The target was a DUF551 domain-containing protein from Eikenella, and the sequence used may represent one domain of it. Its site consisted of a β-strand available for backbone pairing, an adjoining surface of leucines and basic residues, and several surrounding tyrosines.

Target sequence: MDYQQFAFGDLVRFIDADNAPEKEARNLFVVQKGGRLCRIASEYYSYLIPAKNLEIVPKTPWIAPTEKLPEAEKPVAILVVGEEQDYCDIDAIDPQTNDWINYPASPAEYAVAYWMPLPRQLLEQARGEAERLPDGRYQIFEKAT

Starting design, a 63-residue minibinder: SEEKVFKFKDGDEVIVELKMFKDKDGNPIMRYRIIKRSKDPRKVNEALDKLFEEFEKIYDASQ

The predicted pose of the binder on its target:
């Protein structure tokens, strides 16, 4: 196999703009199901796509909701533990209920175990780090940071 | 683009809008967005599992 195998919860992007609609060229996705073919999700569009069209993106550690909740109404990546299977998806906290919109607490059936900021938030964080170069040049997000 | 409806016994449904693309080597890629979501996330994921199985068949047939 010449292609990287991605795991559940990995953050990925399209290798080449020629393999994606122009507006998706810089977008990041969470892997919902990996293998030679992947199911990946972002806030708006999701894809079923060969693994060979994707590359891994470094991510921050997953955060437990018991330690910290994300800002309400902001979409984030989630890992959900279920009775029969686990899920990786995109969701947000409802400010009125202080609970997940698409995965509201259902302890016997499933619960959001972890969350992680969405790709846009990670890209902005990486740009902040790049602005710290001594010569002031902007270093684009590196895969190995 | 087209719509695909996944109906459940209790009358609930999940609807996705989908579009097929090809990469530079001619391999299929499917873009989708959920346009009607069940309040039960397990039904949403079941529908997406079925969609994935359909994509696998399309992909394997194209090889």
């Amino acid at each position: 196999m010449d292609y990287q195998q991605f795991a559940f919860g990995d953050l990925v992007r399209f290798i080449d703009a020629d393999n994606a609609p122009e507006k998706e060229a810089r977008n990041l996705f969470v892997v919902q199901k990996g293998g030679r073919l992947c199911r990946i999700a972002s806030e708006y569009y999701s894809y079923l796509i060969p693994a060979k069209n994707l590359e891994i993106v470094p991510k921050t550690p997953w955060i437990a909701p018991t330690e910290k909740l994300p800002e309400a109404e902001k979409p984030v990546a989630i890992l959900v533990v279920g009775e029969e299977q686990d899920y990786c998806d995109i969701d947000a906290i409802d400010p009125q209920t202080n609970d997940w919109i698409n995965y509201p607490a259902s302890p016997a059936e499933y619960a959001v175990a972890y969350w992680m900021p969405l790709p846009r938030q990670l890209l902005e964080q990486a740009r902040g780090e790049a602005e710290r170069l001594p010569d002031g040049r902007y270093q684009i997000f590196e895969k190995a940071t | 683009s087209e719509e695909k409806v996944f109906k459940f016994k209790d009358g609930d449904e999940v609807i996705v809008e989908l579009k097929m693309f090809k990469d530079k080597d001619g391999n299929p890629i499917m873009r989708y967005r959920i346009i009607k979501r069940s309040k039960d996330p397990r039904k949403v994921n079941e529908a997406l599992d079925k969609l994935f199985e359909e994509f696998e068949k399309i992909y394997d047939a194209s090889q």

All structures were computed, and every binding outcome was inferred from them without measurement.

In the starting model, Met30 and Tyr32 in the binder's third strand formed backbone hydrogen bonds with target Leu48 and Ser46. The binder's helix ran across target Arg39, Leu37 and Leu48, while binder Asp23 and Asp25 formed salt bridges with target Lys52. Each round mutated the best design so far, called the reference, and was compared with it.

## Round 1: position 23

Mutating binder aspartate 23 to asparagine left predicted binding about the same. The neutral amide, in the second strand, kept the hydrogen bond to target Asn53 and rested against target Asn19. Neither it nor binder Asp25 retained a salt bridge to target Lys52, suggesting that these charge pairs contributed little or were readily compensated. The starting design remained the reference.

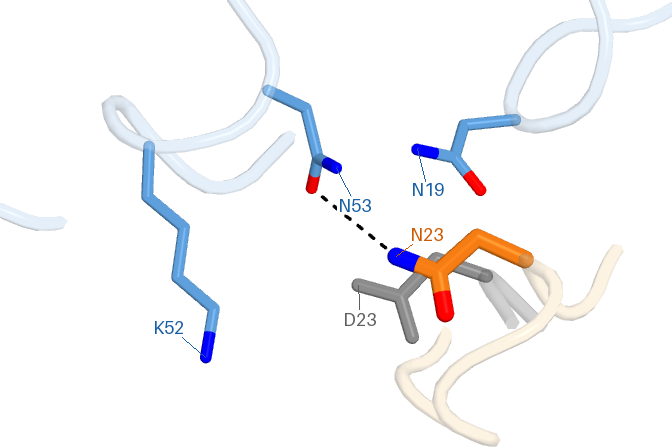
Aspartate 23 (gray) to asparagine (orange), with target Asn19, Lys52 and Asn53 in blue. Each close-up shows one of several predicted models, with close polar atoms joined by dashes; the text counts only contacts that most of the models share.

## Round 2: positions 29 and 31

Isoleucine 29 to serine and arginine 31 to phenylalanine, both in the binder's third strand, were together predicted to impair binding. Ile29 had lain against target Tyr47 and Ile49, whereas serine only grazed that stretch. Phenylalanine preserved the arginine's contacts with target Tyr45 and Tyr47. Lost hydrophobic cover at position 29 was therefore a plausible cause, though it was not isolated. Neither mutation was kept.

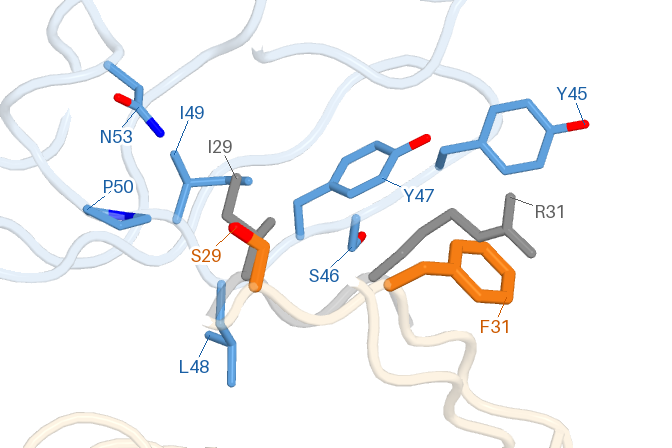
Isoleucine 29 to serine and arginine 31 to phenylalanine, with target Tyr45, Tyr47 and Ile49.

## Round 3: positions 32 and 41

A binder carrying tyrosine 32 to asparagine and proline 41 to phenylalanine was expected to bind about as well as the reference. Asparagine maintained the backbone pairing with target Ser46 but gave up the ring's packing against target Arg39, Tyr47 and Leu48. In the helix, phenylalanine added target Tyr87 to the proline's partners, Tyr103 and Tyr110. The gain may have offset the loss, or both may have been minor. The reference stood.

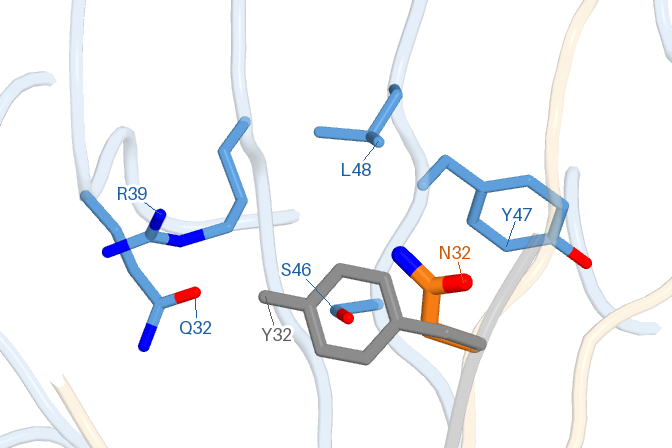
Tyrosine 32 to asparagine, beside target Arg39, Ser46, Tyr47 and Leu48.

## Round 4: position 41

Binder proline 41 to valine made no appreciable difference to predicted binding. Like phenylalanine, valine reached target Tyr87 as well as Tyr103 and Tyr110, although binder Asn45 lost its hydrogen bond to target Tyr103. This aromatic patch appeared to accept nonpolar side chains of quite different sizes. Proline was retained.

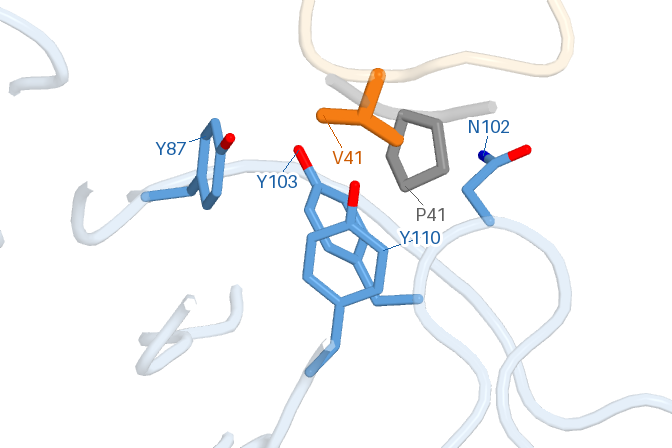
Proline 41 to valine, among target Tyr87, Tyr103 and Tyr110.

## Round 5: position 42

Predicted binding was essentially unchanged by arginine 42 to lysine in the binder's helix. Arginine had formed a salt bridge with target Glu109, while lysine, despite its equal charge, only brushed target Glu84, Gln85 and Tyr87. The bridge seemed dispensable, though a new one between binder Asp49 and target Lys33 may have compensated. The mutation was not carried forward.

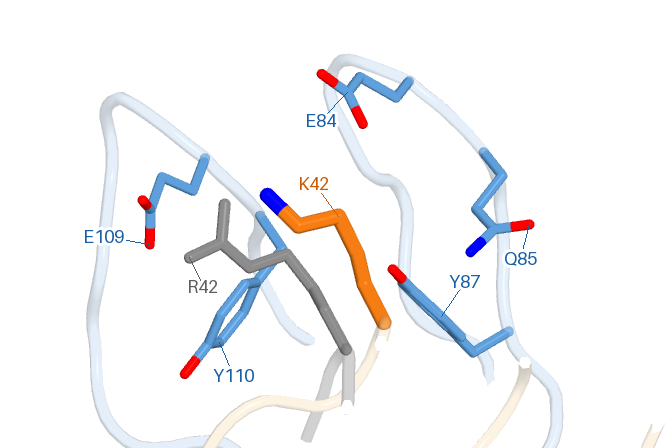
Arginine 42 to lysine, with target Glu84, Gln85, Tyr87 and Glu109.

## Round 6: positions 23 and 32

Combining aspartate 23 to methionine with tyrosine 32 to leucine gave a binder of similar predicted strength. Methionine exchanged polar contacts with target Lys52 and Asn53 for packing against target Phe14. Leucine kept the backbone bond to target Ser46 and still touched target Leu48. As in round 3, the strands paired without an aromatic ring at position 32. The reference did not change.

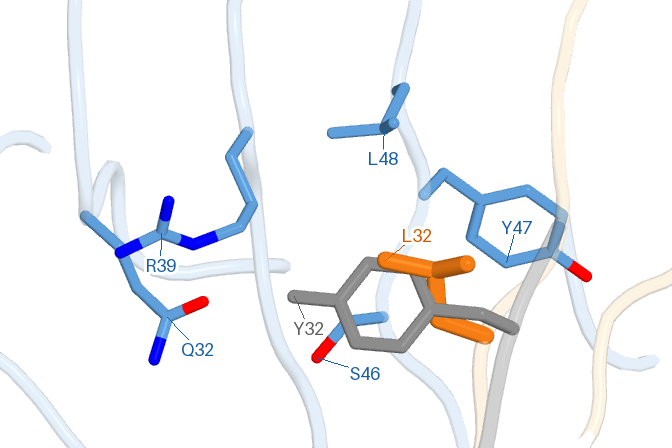
Tyrosine 32 to leucine, near target Arg39, Ser46 and Leu48.

## Round 7: positions 31 and 51

With arginine 31 to serine and leucine 51 to methionine, the design was expected to be a weaker binder. Serine still met target Tyr47 but no longer reached Tyr45, and binder Ile29 also came away from target Tyr47. In the helix, methionine contacted target Leu48 as leucine had. Poorer coverage of the target's tyrosines seemed the likelier explanation, and both mutations were dropped.

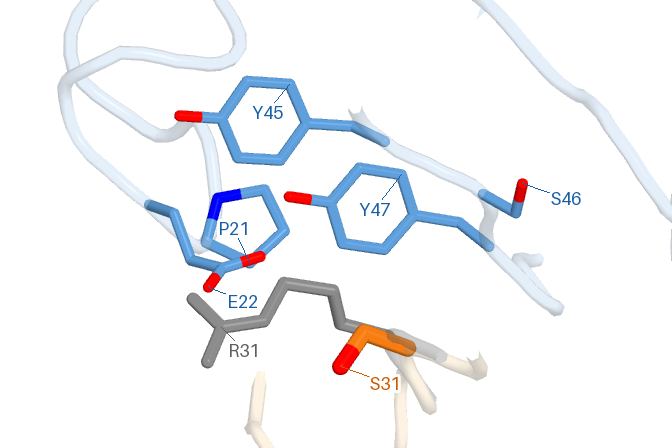
Arginine 31 to serine, with target Glu22, Tyr45 and Tyr47.

## Round 8: positions 28 and 42

Binder proline 28 to glycine and arginine 42 to alanine were predicted to have little joint effect on binding. Position 28, in the third strand, made only glancing contact with target Pro50 in either form. Alanine lost the salt bridge to target Glu109 and formed a backbone hydrogen bond with target Tyr87, again suggesting that the charge was not essential. Neither mutation was adopted.

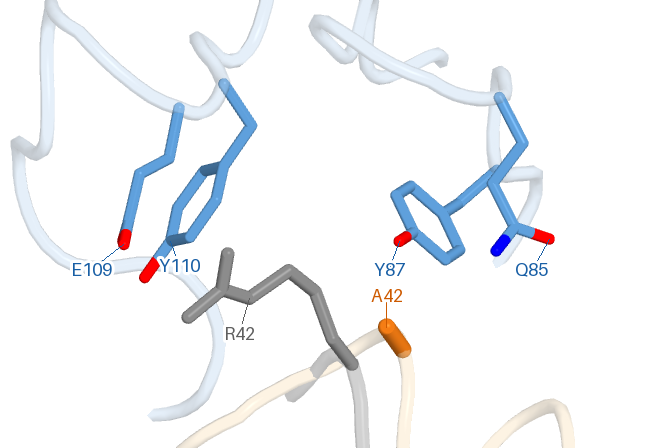
Arginine 42 to alanine, with target Gln85, Tyr87 and Glu109.

## Round 9: positions 25 and 37

The binder loop mutations aspartate 25 to glutamate and arginine 37 to leucine left expected affinity level with the reference. Glutamate preserved the salt bridge with target Lys52. Leucine found no lasting partner where arginine had leaned on target Asn102, which implied that this loop contact was peripheral. The variant was set aside.

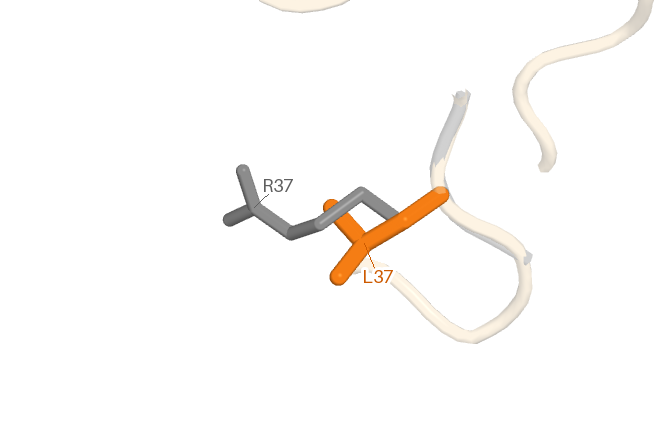
Arginine 37 to leucine, with the old binder laid onto the new pose and no target residue close enough to draw.

## Round 10: positions 37 and 49

Binder arginine 37 to glutamate with aspartate 49 to glutamate was predicted neither to improve nor to impair binding. Glu37 left target Asn102 and only skimmed target Arg120 and Gln121. The longer acid at helix position 49 bridged to target Lys33 as well as Arg39, while the bridges to target Lys52 disappeared. An acid appeared to suit this basic patch, but the rearranged charge pairs brought no net benefit, and the reference was retained.

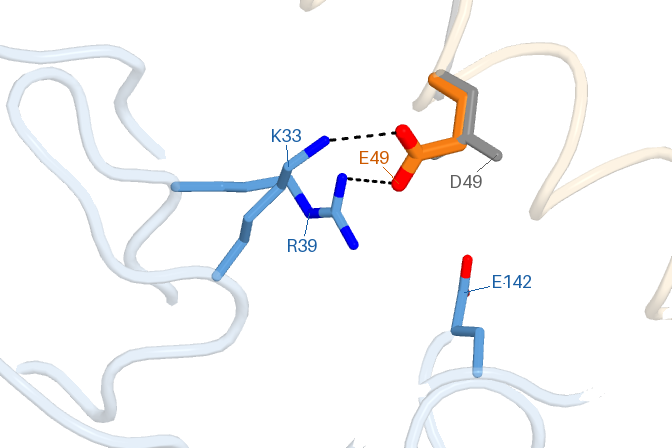
Aspartate 49 to glutamate near target Lys33 and Arg39, with the old binder laid onto the new pose.

## Round 11: positions 31 and 52

Arginine 31 to isoleucine plus phenylalanine 52 to methionine yielded a binder expected to match the reference. Isoleucine kept target Tyr45 and Tyr47 and added Ile140 and Phe141 near the target's C-terminus. In the helix, methionine retained the phenylalanine's contacts with target Lys33, Leu37, Cys38 and Leu48, but not Arg39. Opposing effects may have cancelled, and the pair was not kept.

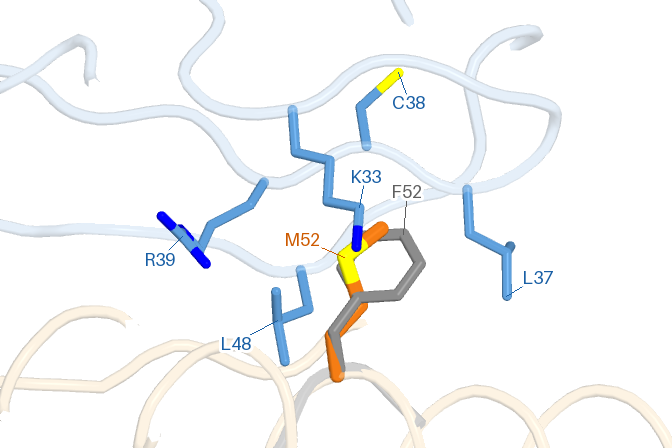
Phenylalanine 52 to methionine among target Lys33, Leu37, Arg39 and Leu48, with the old binder laid onto the new pose.

## Round 12: position 31

On its own, binder arginine 31 to valine was predicted to improve binding. Valine held target Tyr45 and Tyr47 and gained Ile140 and Phe141, and binder Ser1, Glu17 and Arg33 also gathered against target Phe141. A β-branched, nonpolar residue suits a strand, and here it plausibly helped the target's C-terminal segment settle onto the interface. The Val31 design became the reference.

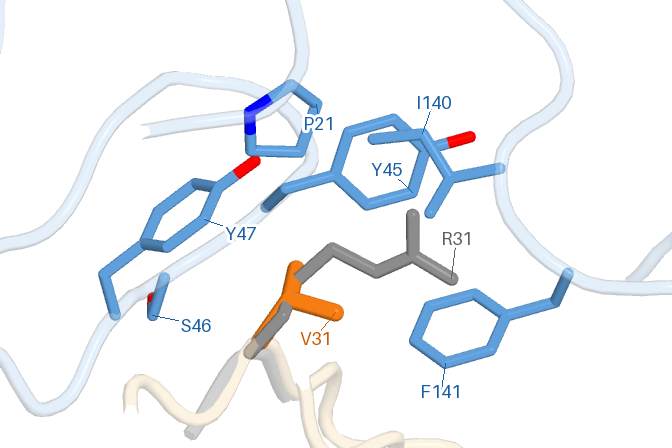
Arginine 31 to valine, with target Tyr45, Tyr47, Ile140 and Phe141.

## Round 13: positions 1 and 59

After serine 1 to lysine and tyrosine 59 to proline, the design was expected to be a far weaker binder. Binder Ser1 had touched target Phe141, and Tyr59 had covered target Leu37 and Pro50. The variant could not be placed reliably, so its contacts were unknown. Proline removes the aromatic ring and lacks the backbone amide hydrogen used within a helix, making it the more probable cause. The Val31 reference stood.

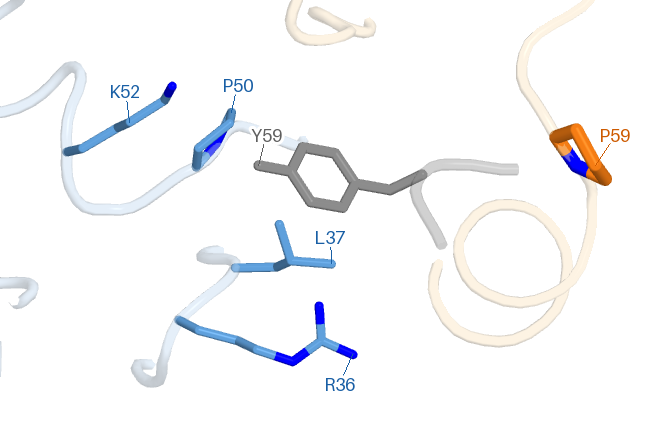
Tyrosine 59 to proline near target Leu37 and Pro50, with the variant laid onto the earlier design's pose.

## Round 14: positions 33 and 52

Binder arginine 33 to glutamine and phenylalanine 52 to arginine were predicted to impair binding severely. In the strand, glutamine bonded to the backbone of target Tyr44 but gave up packing with target Tyr45, Phe141 and Thr145. Arg52 bonded to the backbone of target Gly34 and Leu37, yet placed a positive charge beside target Lys33. Repulsion and lost packing could both have contributed, and the pair was discarded.

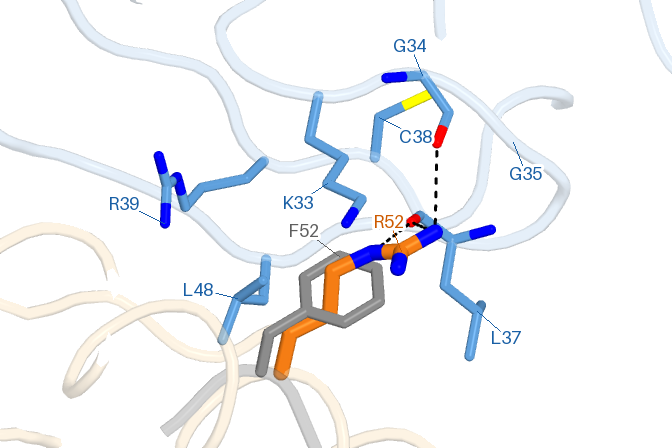
Phenylalanine 52 to arginine, with target Lys33, Gly34, Leu37 and Arg39.

## Round 15: positions 32 and 49

A much weaker binder was expected from tyrosine 32 to glycine combined with aspartate 49 to tyrosine. Glycine kept only the backbone bond to target Ser46, the new tyrosine could not replace the salt bridge to target Arg39, and the binder shifted on the target. Since asparagine and leucine had been tolerated at position 32, glycine's flexibility or the missing acid seemed a better explanation than loss of the ring alone. Neither mutation was retained.

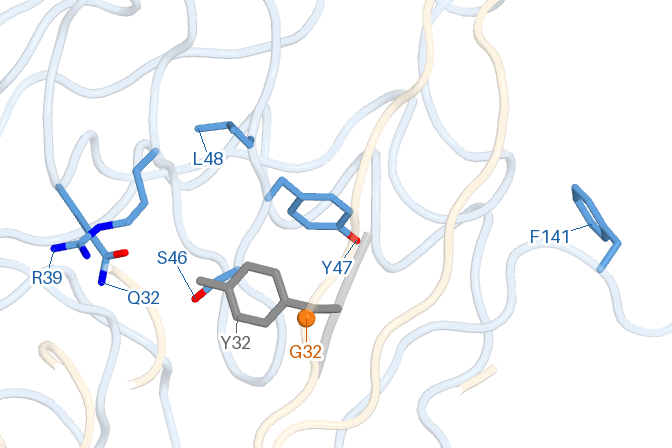
Tyrosine 32 to glycine, with target Arg39, Ser46, Tyr47 and Leu48.

## Round 16: positions 23 and 48

Predicted binding fell sharply with binder aspartate 23 to glutamate and leucine 48 to asparagine. Local contacts did not explain so large a change, as Glu23 still bonded to target Asn53 and Asn48 still lay against target Arg39. Elsewhere, contacts with target Ile140 and Phe141 were lost. Asparagine is polar and a poor helix former, so it may have disturbed the binder's own packing. The reference was unchanged.

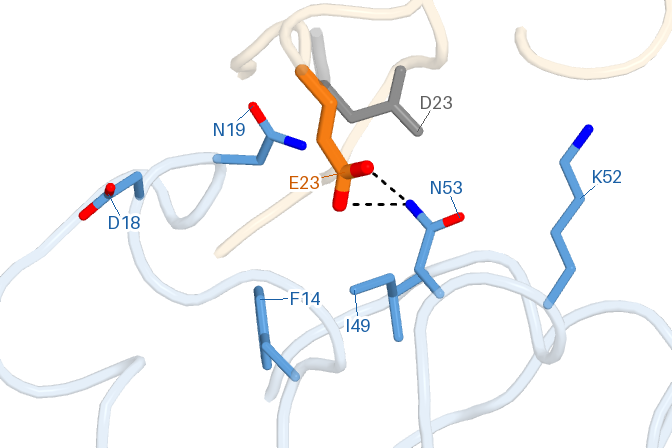
Aspartate 23 to glutamate, with target Asn19, Lys52 and Asn53.

## Round 17: positions 45 and 52

With asparagine 45 to phenylalanine and phenylalanine 52 to glutamine in its helix, the design was expected to be a stronger binder. Phe45 traded hydrogen bonds to target Arg39 and Tyr103 for broader packing across target Gln32, Tyr87 and Asp89. Gln52 stayed against target Leu48 and hydrogen bonded to target Arg39 and the Leu37 backbone. The mutations may have been complementary, with glutamine supplying the polar partner that target Arg39 had lost, but neither was tested alone. Both entered the reference.

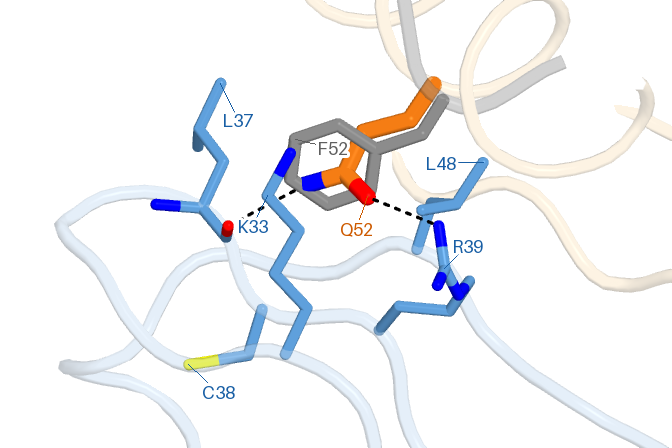
Phenylalanine 52 to glutamine, with target Leu37, Arg39 and Leu48.

## Round 18: positions 31 and 44

Binder valine 31 to arginine, together with valine 44 to isoleucine, was predicted to improve binding. The restored arginine released target Ile140 and Phe141, kept Tyr45 and Tyr47, and formed a salt bridge with target Glu22 that the starting design had lacked. Helix position 44 had no persistent target contact before or after, so any effect of isoleucine was probably indirect. Given round 12, either the preference at position 31 depended on the altered helix, or isoleucine outweighed a cost of reverting. Both mutations were kept.

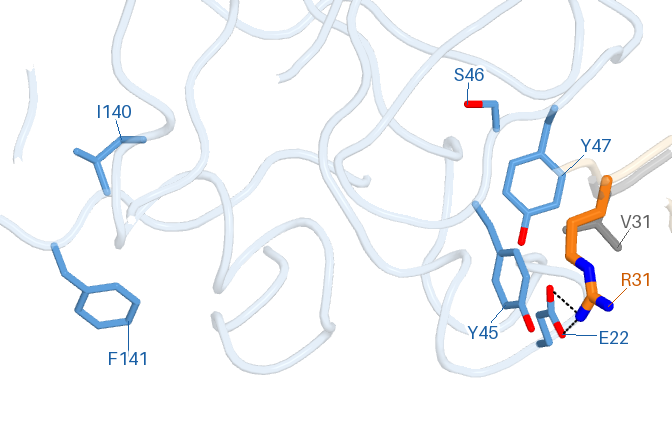
Valine 31 to arginine, with target Glu22, Tyr45, Tyr47, Ile140 and Phe141.

## The resulting design and the target's preferences

The round 18 design was the best overall and was expected to be a far stronger binder than the start. Its net mutations were valine 44 to isoleucine, asparagine 45 to phenylalanine and phenylalanine 52 to glutamine, and its interface was modelled with confidence.

Final sequence: SEEKVFKFKDGDEVIVELKMFKDKDGNPIMRYRIIKRSKDPRKIFEALDKLQEEFEKIYDASQ

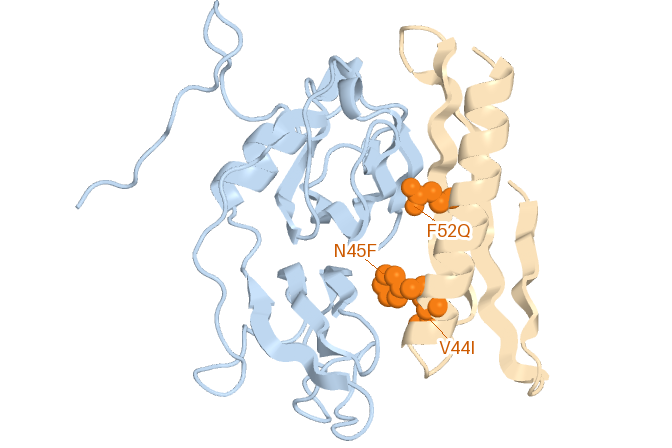
The final complex, with the target pale blue, the binder pale orange and side chains that differ from the start as orange spheres.

The predictions favored a binder strand paired with target Ser46 and Leu48 through positions 32 and 30, with a hydrophobic residue at 29 and arginine at 33. Position 31 did best covering target Tyr45 and Tyr47 with valine or arginine, depending on context. Along the helix, they favored phenylalanine at 45 against target Tyr87 together with glutamine at 52, an acid at 49 facing target Arg39, aliphatic residues at 44 and 48, and aromatic rings retained at 55 and 59 over target Leu37. Binder positions 25, 37, 41 and 42 tolerated the substitutions tried, and peripheral salt bridges appeared to matter little.

The binder changes to avoid, each inferred from paired mutations, were serine at 29 or 31, glycine at 32, glutamine at 33, asparagine at 48, loss of the acid at 49, proline at 59, and a positive charge at 52 beside target Lys33.